A tyrosine stands on one of the target's helices, beside an arginine, an isoleucine and an aspartate, offering a binder both an aromatic surface and a hydrogen bond. The target is methylphosphotriester-DNA--protein-cysteine S-methyltransferase from Bacillales, and the binder is a 63-residue minibinder that meets it with two helices. All structures and binding effects described here are predicted by computation, and none is measured in the laboratory.

Target sequence: MKEEFWKAIVECDPNYDQLFFYGLSTTGIFCKPSCKSRTPKREHVKIYYAASDAIAAGFRPCKRCRPSEPTWKSAEEDAATRLLEMIHDCYNQPVTLREMASRLYVSPFYLQRCFSRCMKITPGKYLTRIRIDEAKKQLLETDRNVSMIASRVGFRNSAYFAAVFQKETGCTPTQYRLQQKKQGKTGTTR

Starting design: NLEELRRLLREIRRAVESKKKYKRKLKKQKAEKQMEDSKFRIHSNQFKIRKLVREYREVAAAQ

Each step edits the binder and is compared with the current lead, which at first is the starting design.

Step 1 is S44I, at a serine on the binder's second helix that has a backbone hydrogen bond with target Y126. The variant's predicted engagement with the target fades. Isoleucine rests against target I130, but the bond to Y126 is gone, and the new nonpolar contact apparently does not repay that loss.

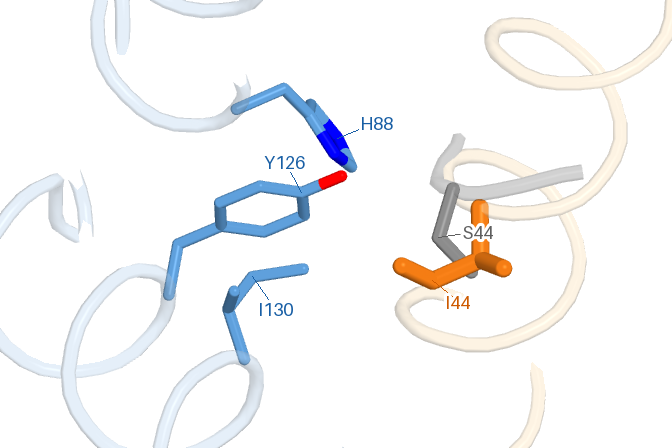
S44I, with the old side chain in gray, the new one in orange and target H88, Y126 and I130 in blue. Dashes in these pictures mark polar contacts in a single prediction; a bond that most other predictions lack is treated as absent in the text.

Step 2, R57D, changes an arginine near the end of the second helix that hydrogen-bonds to the backbone of target Q18 and Y49. In terms of predicted binding, R57D is a large step backward from the current lead. The variant cannot be placed reliably on the target. Aspartate is short and cannot donate hydrogen bonds to backbone carbonyls, which probably leaves this end of the helix unanchored.

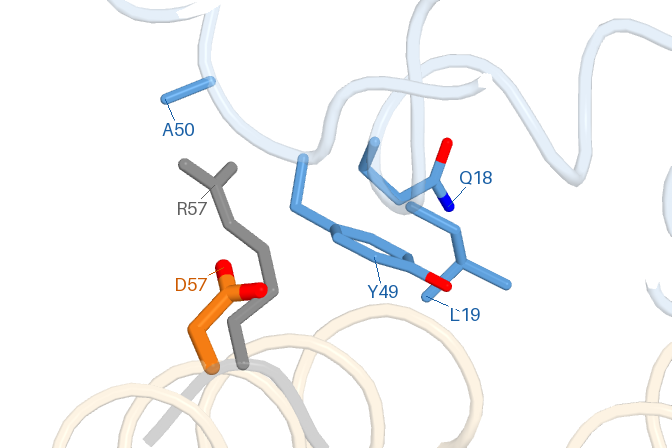
R57D beside target Q18, L19 and Y49.

Step 3 is R41D. Binder R41, on the second helix, forms a salt bridge with target D133 and lies near the like charge of target K136. With R41D, computed binding comes out far weaker than for the current lead, and no dependable bound arrangement emerges. An acid facing D133 likely costs more than any relief near K136 can return.

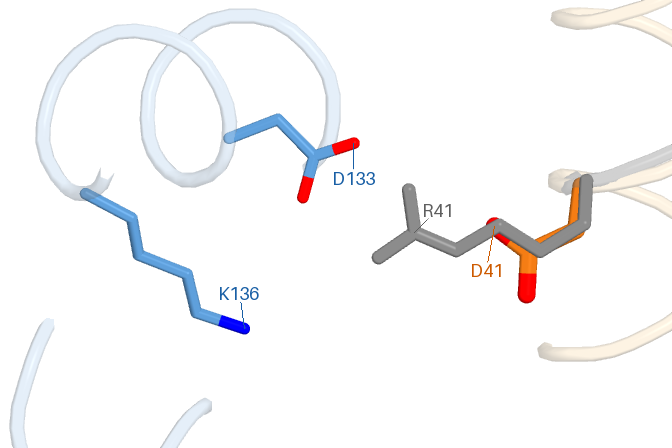
R41D, overlaid on the earlier design's pose, with target D133 and K136.

Step 4, F40I, alters the neighboring phenylalanine, whose ring lies against target Y126, R129, I130 and D133. The F40I form is predicted to grip the target far less tightly. Its position on the target is uncertain, but a smaller, branched side chain plausibly cannot cover the broad patch that the flat ring spans.

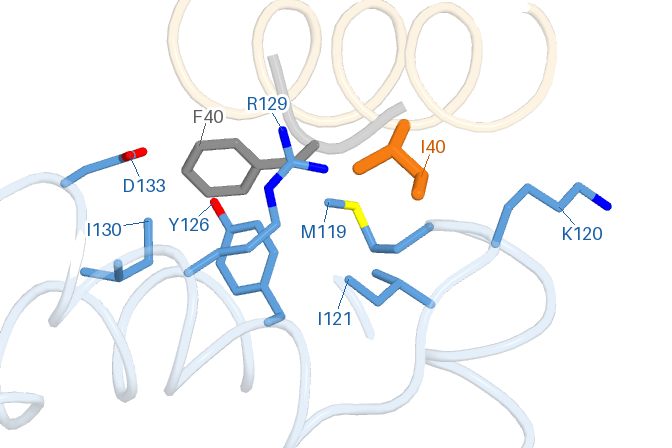
F40I among target residues including Y126, R129, I130 and D133.

Step 5 is V53S, at a second-helix valine that touches target Q18 and L19. The variant's predicted engagement intensifies greatly, and it becomes the current lead. Serine touches the same residues. Binder R57 now rests against target Y49 instead of bonding to its backbone, and binder R50 lies near the like charge of target K73. These contacts do not readily explain the gain, although a smaller, polar side chain may sit more comfortably beside Q18.

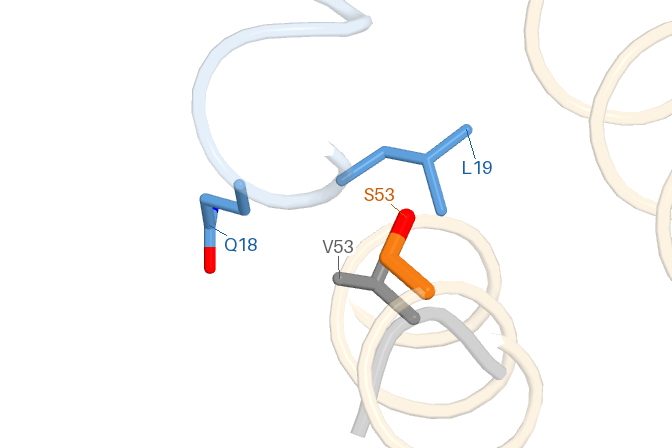
V53S next to target Q18 and L19.

Step 6 applies H43N to the V53S design. This histidine, midway along the second helix, leans on target M119 and hydrogen-bonds to its backbone. For modelled binding, H43N is a step backward from the current lead. Asparagine keeps both interactions, so the cause is unclear; it may cover the methionine less fully than a ring does.

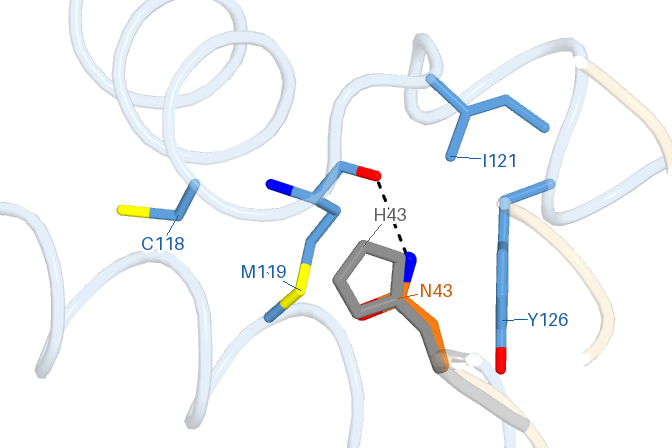
H43N with target C118, M119, I121 and Y126.

Step 7, F47T, lies a helical turn farther on, where the phenylalanine rests against target E85 and H88. With F47T, predicted binding comes out much weaker than for the current lead. No trustworthy placement results. Threonine probably lacks the reach and flat surface needed to meet this target helix.

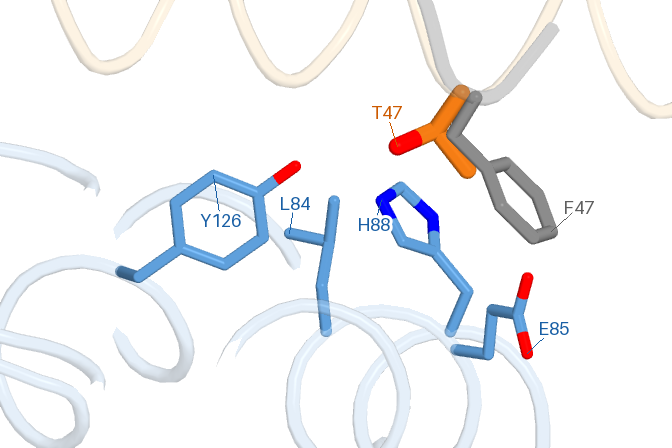
F47T, overlaid on the earlier design's pose, with target L84, E85, H88 and Y126.

Step 8 combines L9I+I49M+R57W+A60Q. On the first helix, binder L9 touches target K2, E4 and F5. On the second, I49 touches target N15, A60 touches target Y49, and R57 bonds to the backbone of target Q18 while lying along target L19 and Y49. This form is expected to hold the target far less tightly, and its contacts cannot be assigned with confidence. Loss of the arginine is a plausible contributor, given step 2, but the edits are not separated.

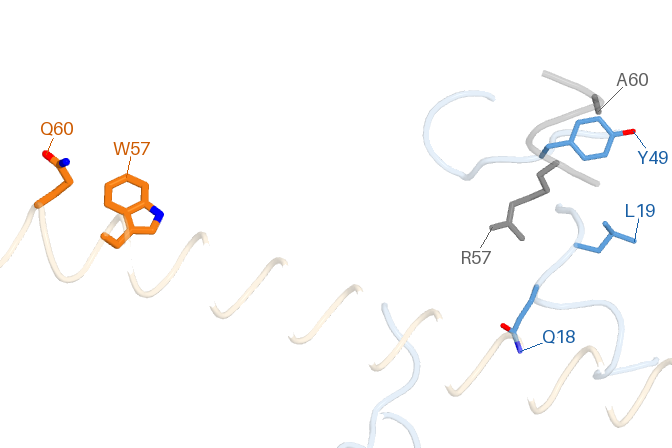
R57W and A60Q, overlaid on the earlier design's pose, with target Q18, L19 and Y49.

Step 9 is V16I+I49L+R50K+Y56H. Binder V16, on the first helix, touches target N15 and Y16, and binder I49 also meets N15. Binder R50 touches target Q18 and pairs with target E85, while binder Y56 lies against target F5, L19 and Y49. The variant's modelled engagement fades sharply.

The binder shifts on the target, and its I16 and H56 make no stable contact. Binder L49 now meets target F5 and L19, and binder K50 hydrogen-bonds to target Q18 and touches L19. Elsewhere, binder L9 leaves target K2 and E4, and binder K33 and D37 approach like charges at target R129 and E168, respectively. The loss seems to reflect a poorer overall fit that cannot be traced to one edit.

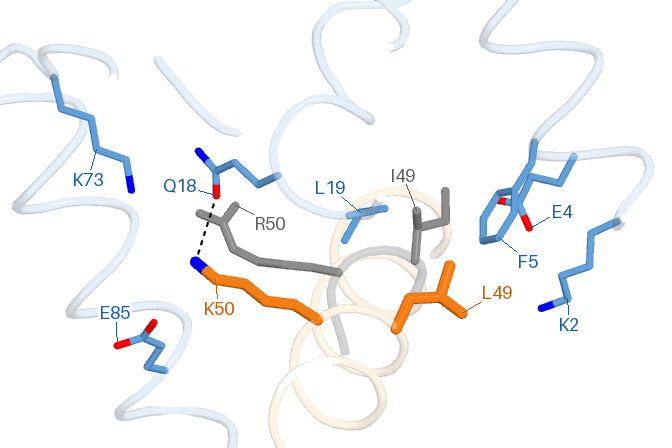
R50K and I49L with target residues including F5, Q18, L19 and E85.

Step 10 makes R57D again, now alongside binder S53, where the arginine bonds to the backbone of target Q18 and rests on target L19 and Y49. In predicted binding, the edit is a major setback from the current lead. As in step 2, no reliable complex emerges, suggesting that arginine's length and hydrogen bonding matter with either residue at binder position 53.

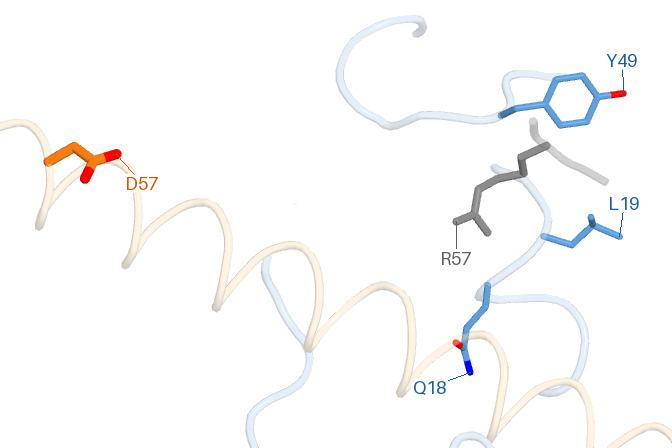
R57D, overlaid on the earlier design's pose, with target Q18, L19 and Y49.

Step 11, S53Y, replaces the serine facing target Q18 and L19. With S53Y, computed binding comes out far weaker than for the current lead. The variant has no well-defined bound position. Since serine ranks above both valine and tyrosine, the likely reading is that there is little room here.

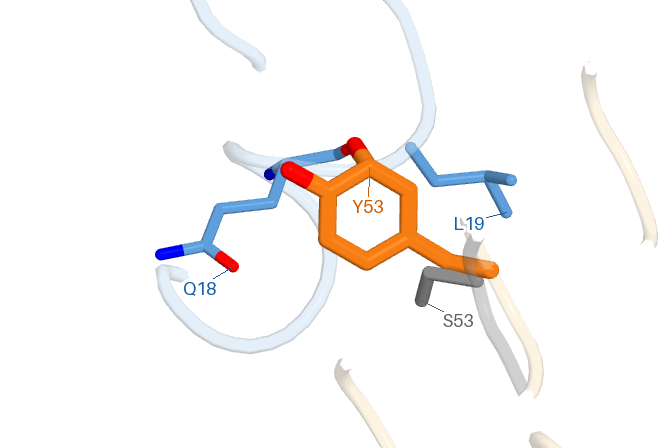
S53Y beside target Q18 and L19.

Step 12 is V16Y, at the first-helix valine that sits against target N15 and Y16. The V16Y form is predicted to grip the target much less tightly. The new tyrosine touches and hydrogen-bonds to N15 but does not keep the contact with target Y16. Binder K19 loses its own bond to N15, and binder L9 comes away from target F5. New links from binder R13 to target E4 and from binder K39 to the backbone of target K120 do not appear to compensate. The bulky ring probably unsettles the first helix.

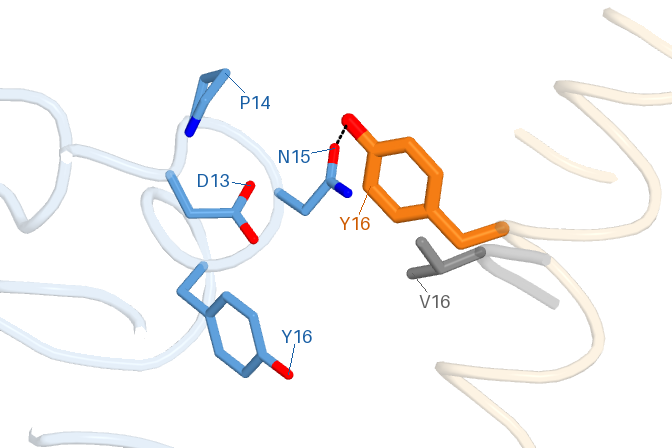
Binder edit V16Y with target D13, P14, N15 and Y16.

Step 13, A60V, changes an alanine near the binder's C-terminus that touches target Y49. The variant's predicted engagement intensifies, and the current lead now carries V53S+A60V. Valine stays against Y49, and its larger nonpolar surface may cover the ring better. A salt bridge also appears between binder R13 and target E4, which could contribute.

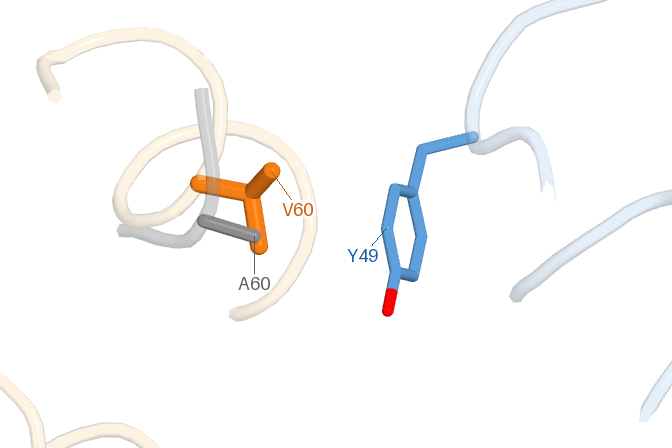
A60V next to target Y49.

Step 14 is R41H+H43M+F47T+I49S, all on the second helix. Binder R41 pairs with target D133, H43 bonds to the backbone of target M119, F47 meets target E85 and H88, and I49 touches target N15. In terms of computed binding, the combination falls far behind the current lead, and no credible placement is found. F47T alone is very costly in step 7 and may suffice here, leaving the effects of the other edits unknown.

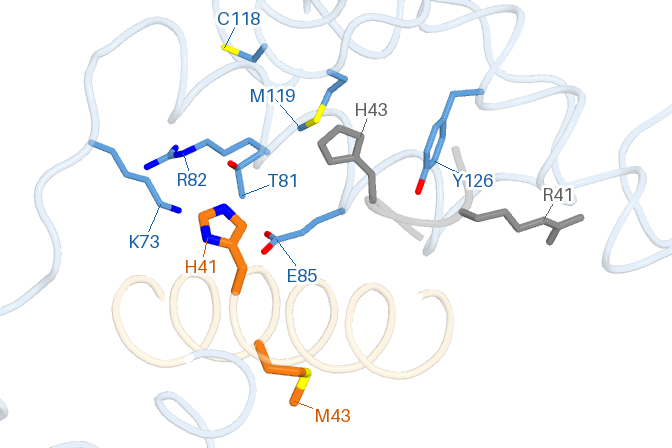
H43M and R41H, overlaid on the earlier design's pose, with target residues including E85, M119 and Y126.

Step 15, F47N, again replaces the ring that lies against target E85 and H88. With F47N, predicted binding comes out far weaker than for the current lead. The bound arrangement is unresolved. Asparagine and threonine fare alike, which suggests that a small polar side chain cannot stand in for the ring, even beside polar target residues.

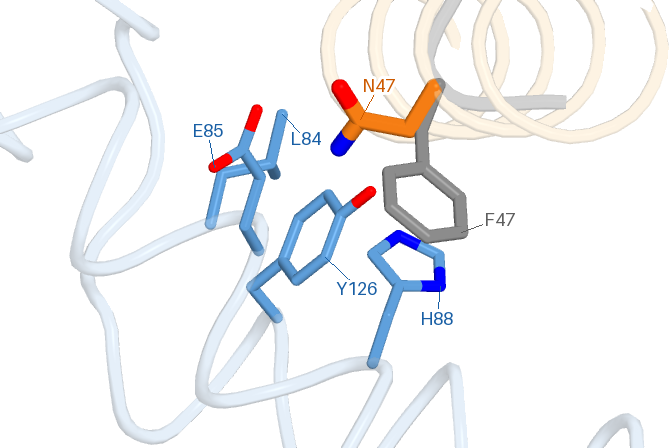
F47N, overlaid on the earlier design's pose, with target L84, E85, H88 and Y126.

Step 16 is D37N+K39Y+H43F+F47Y, along the second helix. Binder D37 forms a salt bridge with target R129, K39 touches target K120, H43 both touches and bonds to target M119, and F47 meets target E85 and H88. This form is predicted to grip the target more tightly, and all four edits join the current lead.

Binder N37 only grazes target R129, while Y39 lies against target K120. Binder F43 rests on target M119 without the hydrogen bond, and Y47 keeps the contacts with target E85 and H88. Removing a positive charge beside a lysine may help, as may setting a nonpolar ring on a methionine, but no single edit can be credited.

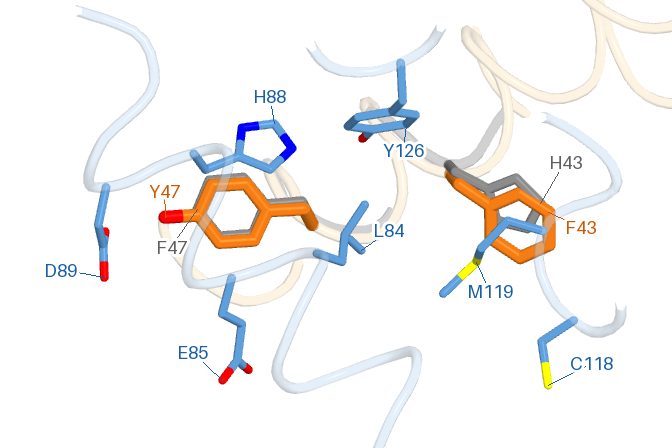
F47Y and H43F with target residues including E85, H88, M119 and Y126.

Step 17 is L9F+R13K+K19D+Y39I. Binder L9 touches target K2, E4 and F5, R13 pairs with target E4, K19 hydrogen-bonds to target N15, and Y39 lies on target K120. The variant's expected engagement fades steeply. Each new residue keeps its predecessor's partners, but binder I12 loses target Y16 and binder Y56 loses target F5. The larger F9 might disturb this nonpolar cluster, though the contacts explain so large a drop only in part.

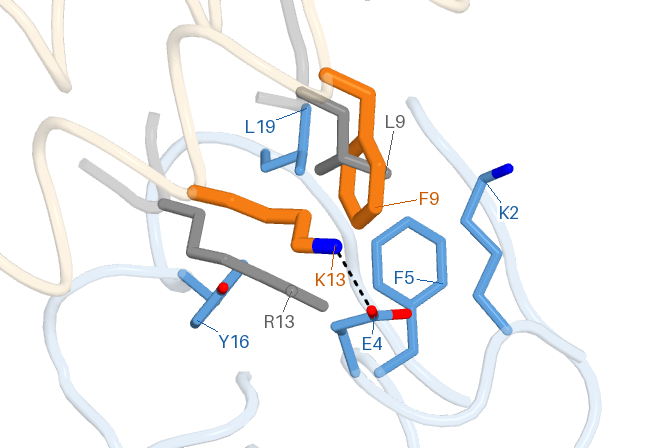
L9F and R13K with target K2, E4, F5, Y16 and L19.

Step 18 is N37S+R41A+I49W+R50P. Binder N37 brushes target R129, R41 pairs with target D133, I49 touches target N15, and R50 touches target Q18 while pairing with target E85. For predicted binding, this is a large step backward from the current lead. The variant cannot be positioned with any certainty. Both salt-bridging arginines are removed, proline tends to break a helix, and tryptophan may crowd its site, so several causes are possible.

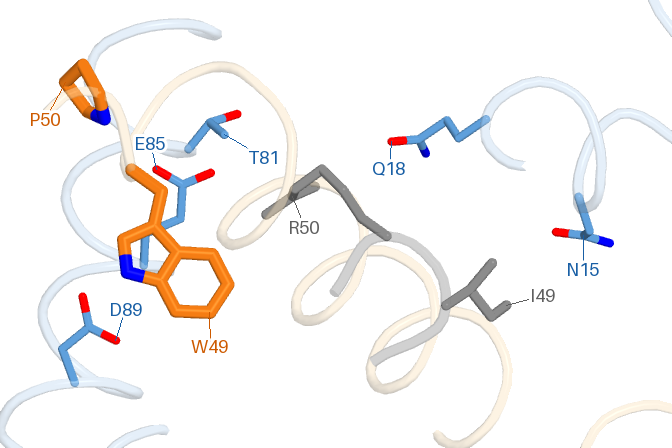
I49W and R50P, overlaid on the earlier design's pose, with target residues including N15, Q18 and E85.

The best design overall is the one from step 16. It carries D37N+K39Y+H43F+F47Y+V53S+A60V, its interface is modelled with confidence, and its predicted binding is far stronger than that of the start.

Final design: NLEELRRLLREIRRAVESKKKYKRKLKKQKAEKQMENSYFRIFSNQYKIRKLSREYREVVAAQ

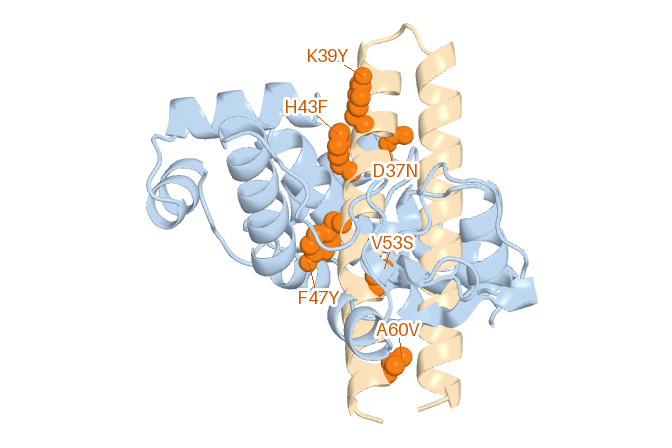
The final complex, with the target in pale blue, the binder in pale orange and side chains that differ from the start as orange spheres.

The predictions favor a binder whose second helix presents an aromatic face: F40 against the target patch around Y126 and I130, and phenylalanine or tyrosine at position 47 against target E85 and H88. Rings at binder positions 39 and 43, facing target K120 and M119, also fit, although they are favored only as part of a group of edits. Polar anchors accompany this face, with binder R41 opposite target D133, S44 at target Y126, and R57 reaching the backbone of target Q18. Binder position 53 favors a small serine, while position 60 favors valine over alanine against target Y49.

The best design also keeps binder L9, I12, V16 and Y56 around target F5, Y16 and L19, and binder R50 paired with target E85, though of these only V16 is edited alone. The predictions argue against acids at binder positions 41 and 57, isoleucine at 40 or 44, small polar residues at 47, asparagine at 43, and a bulky ring at 16 or 53.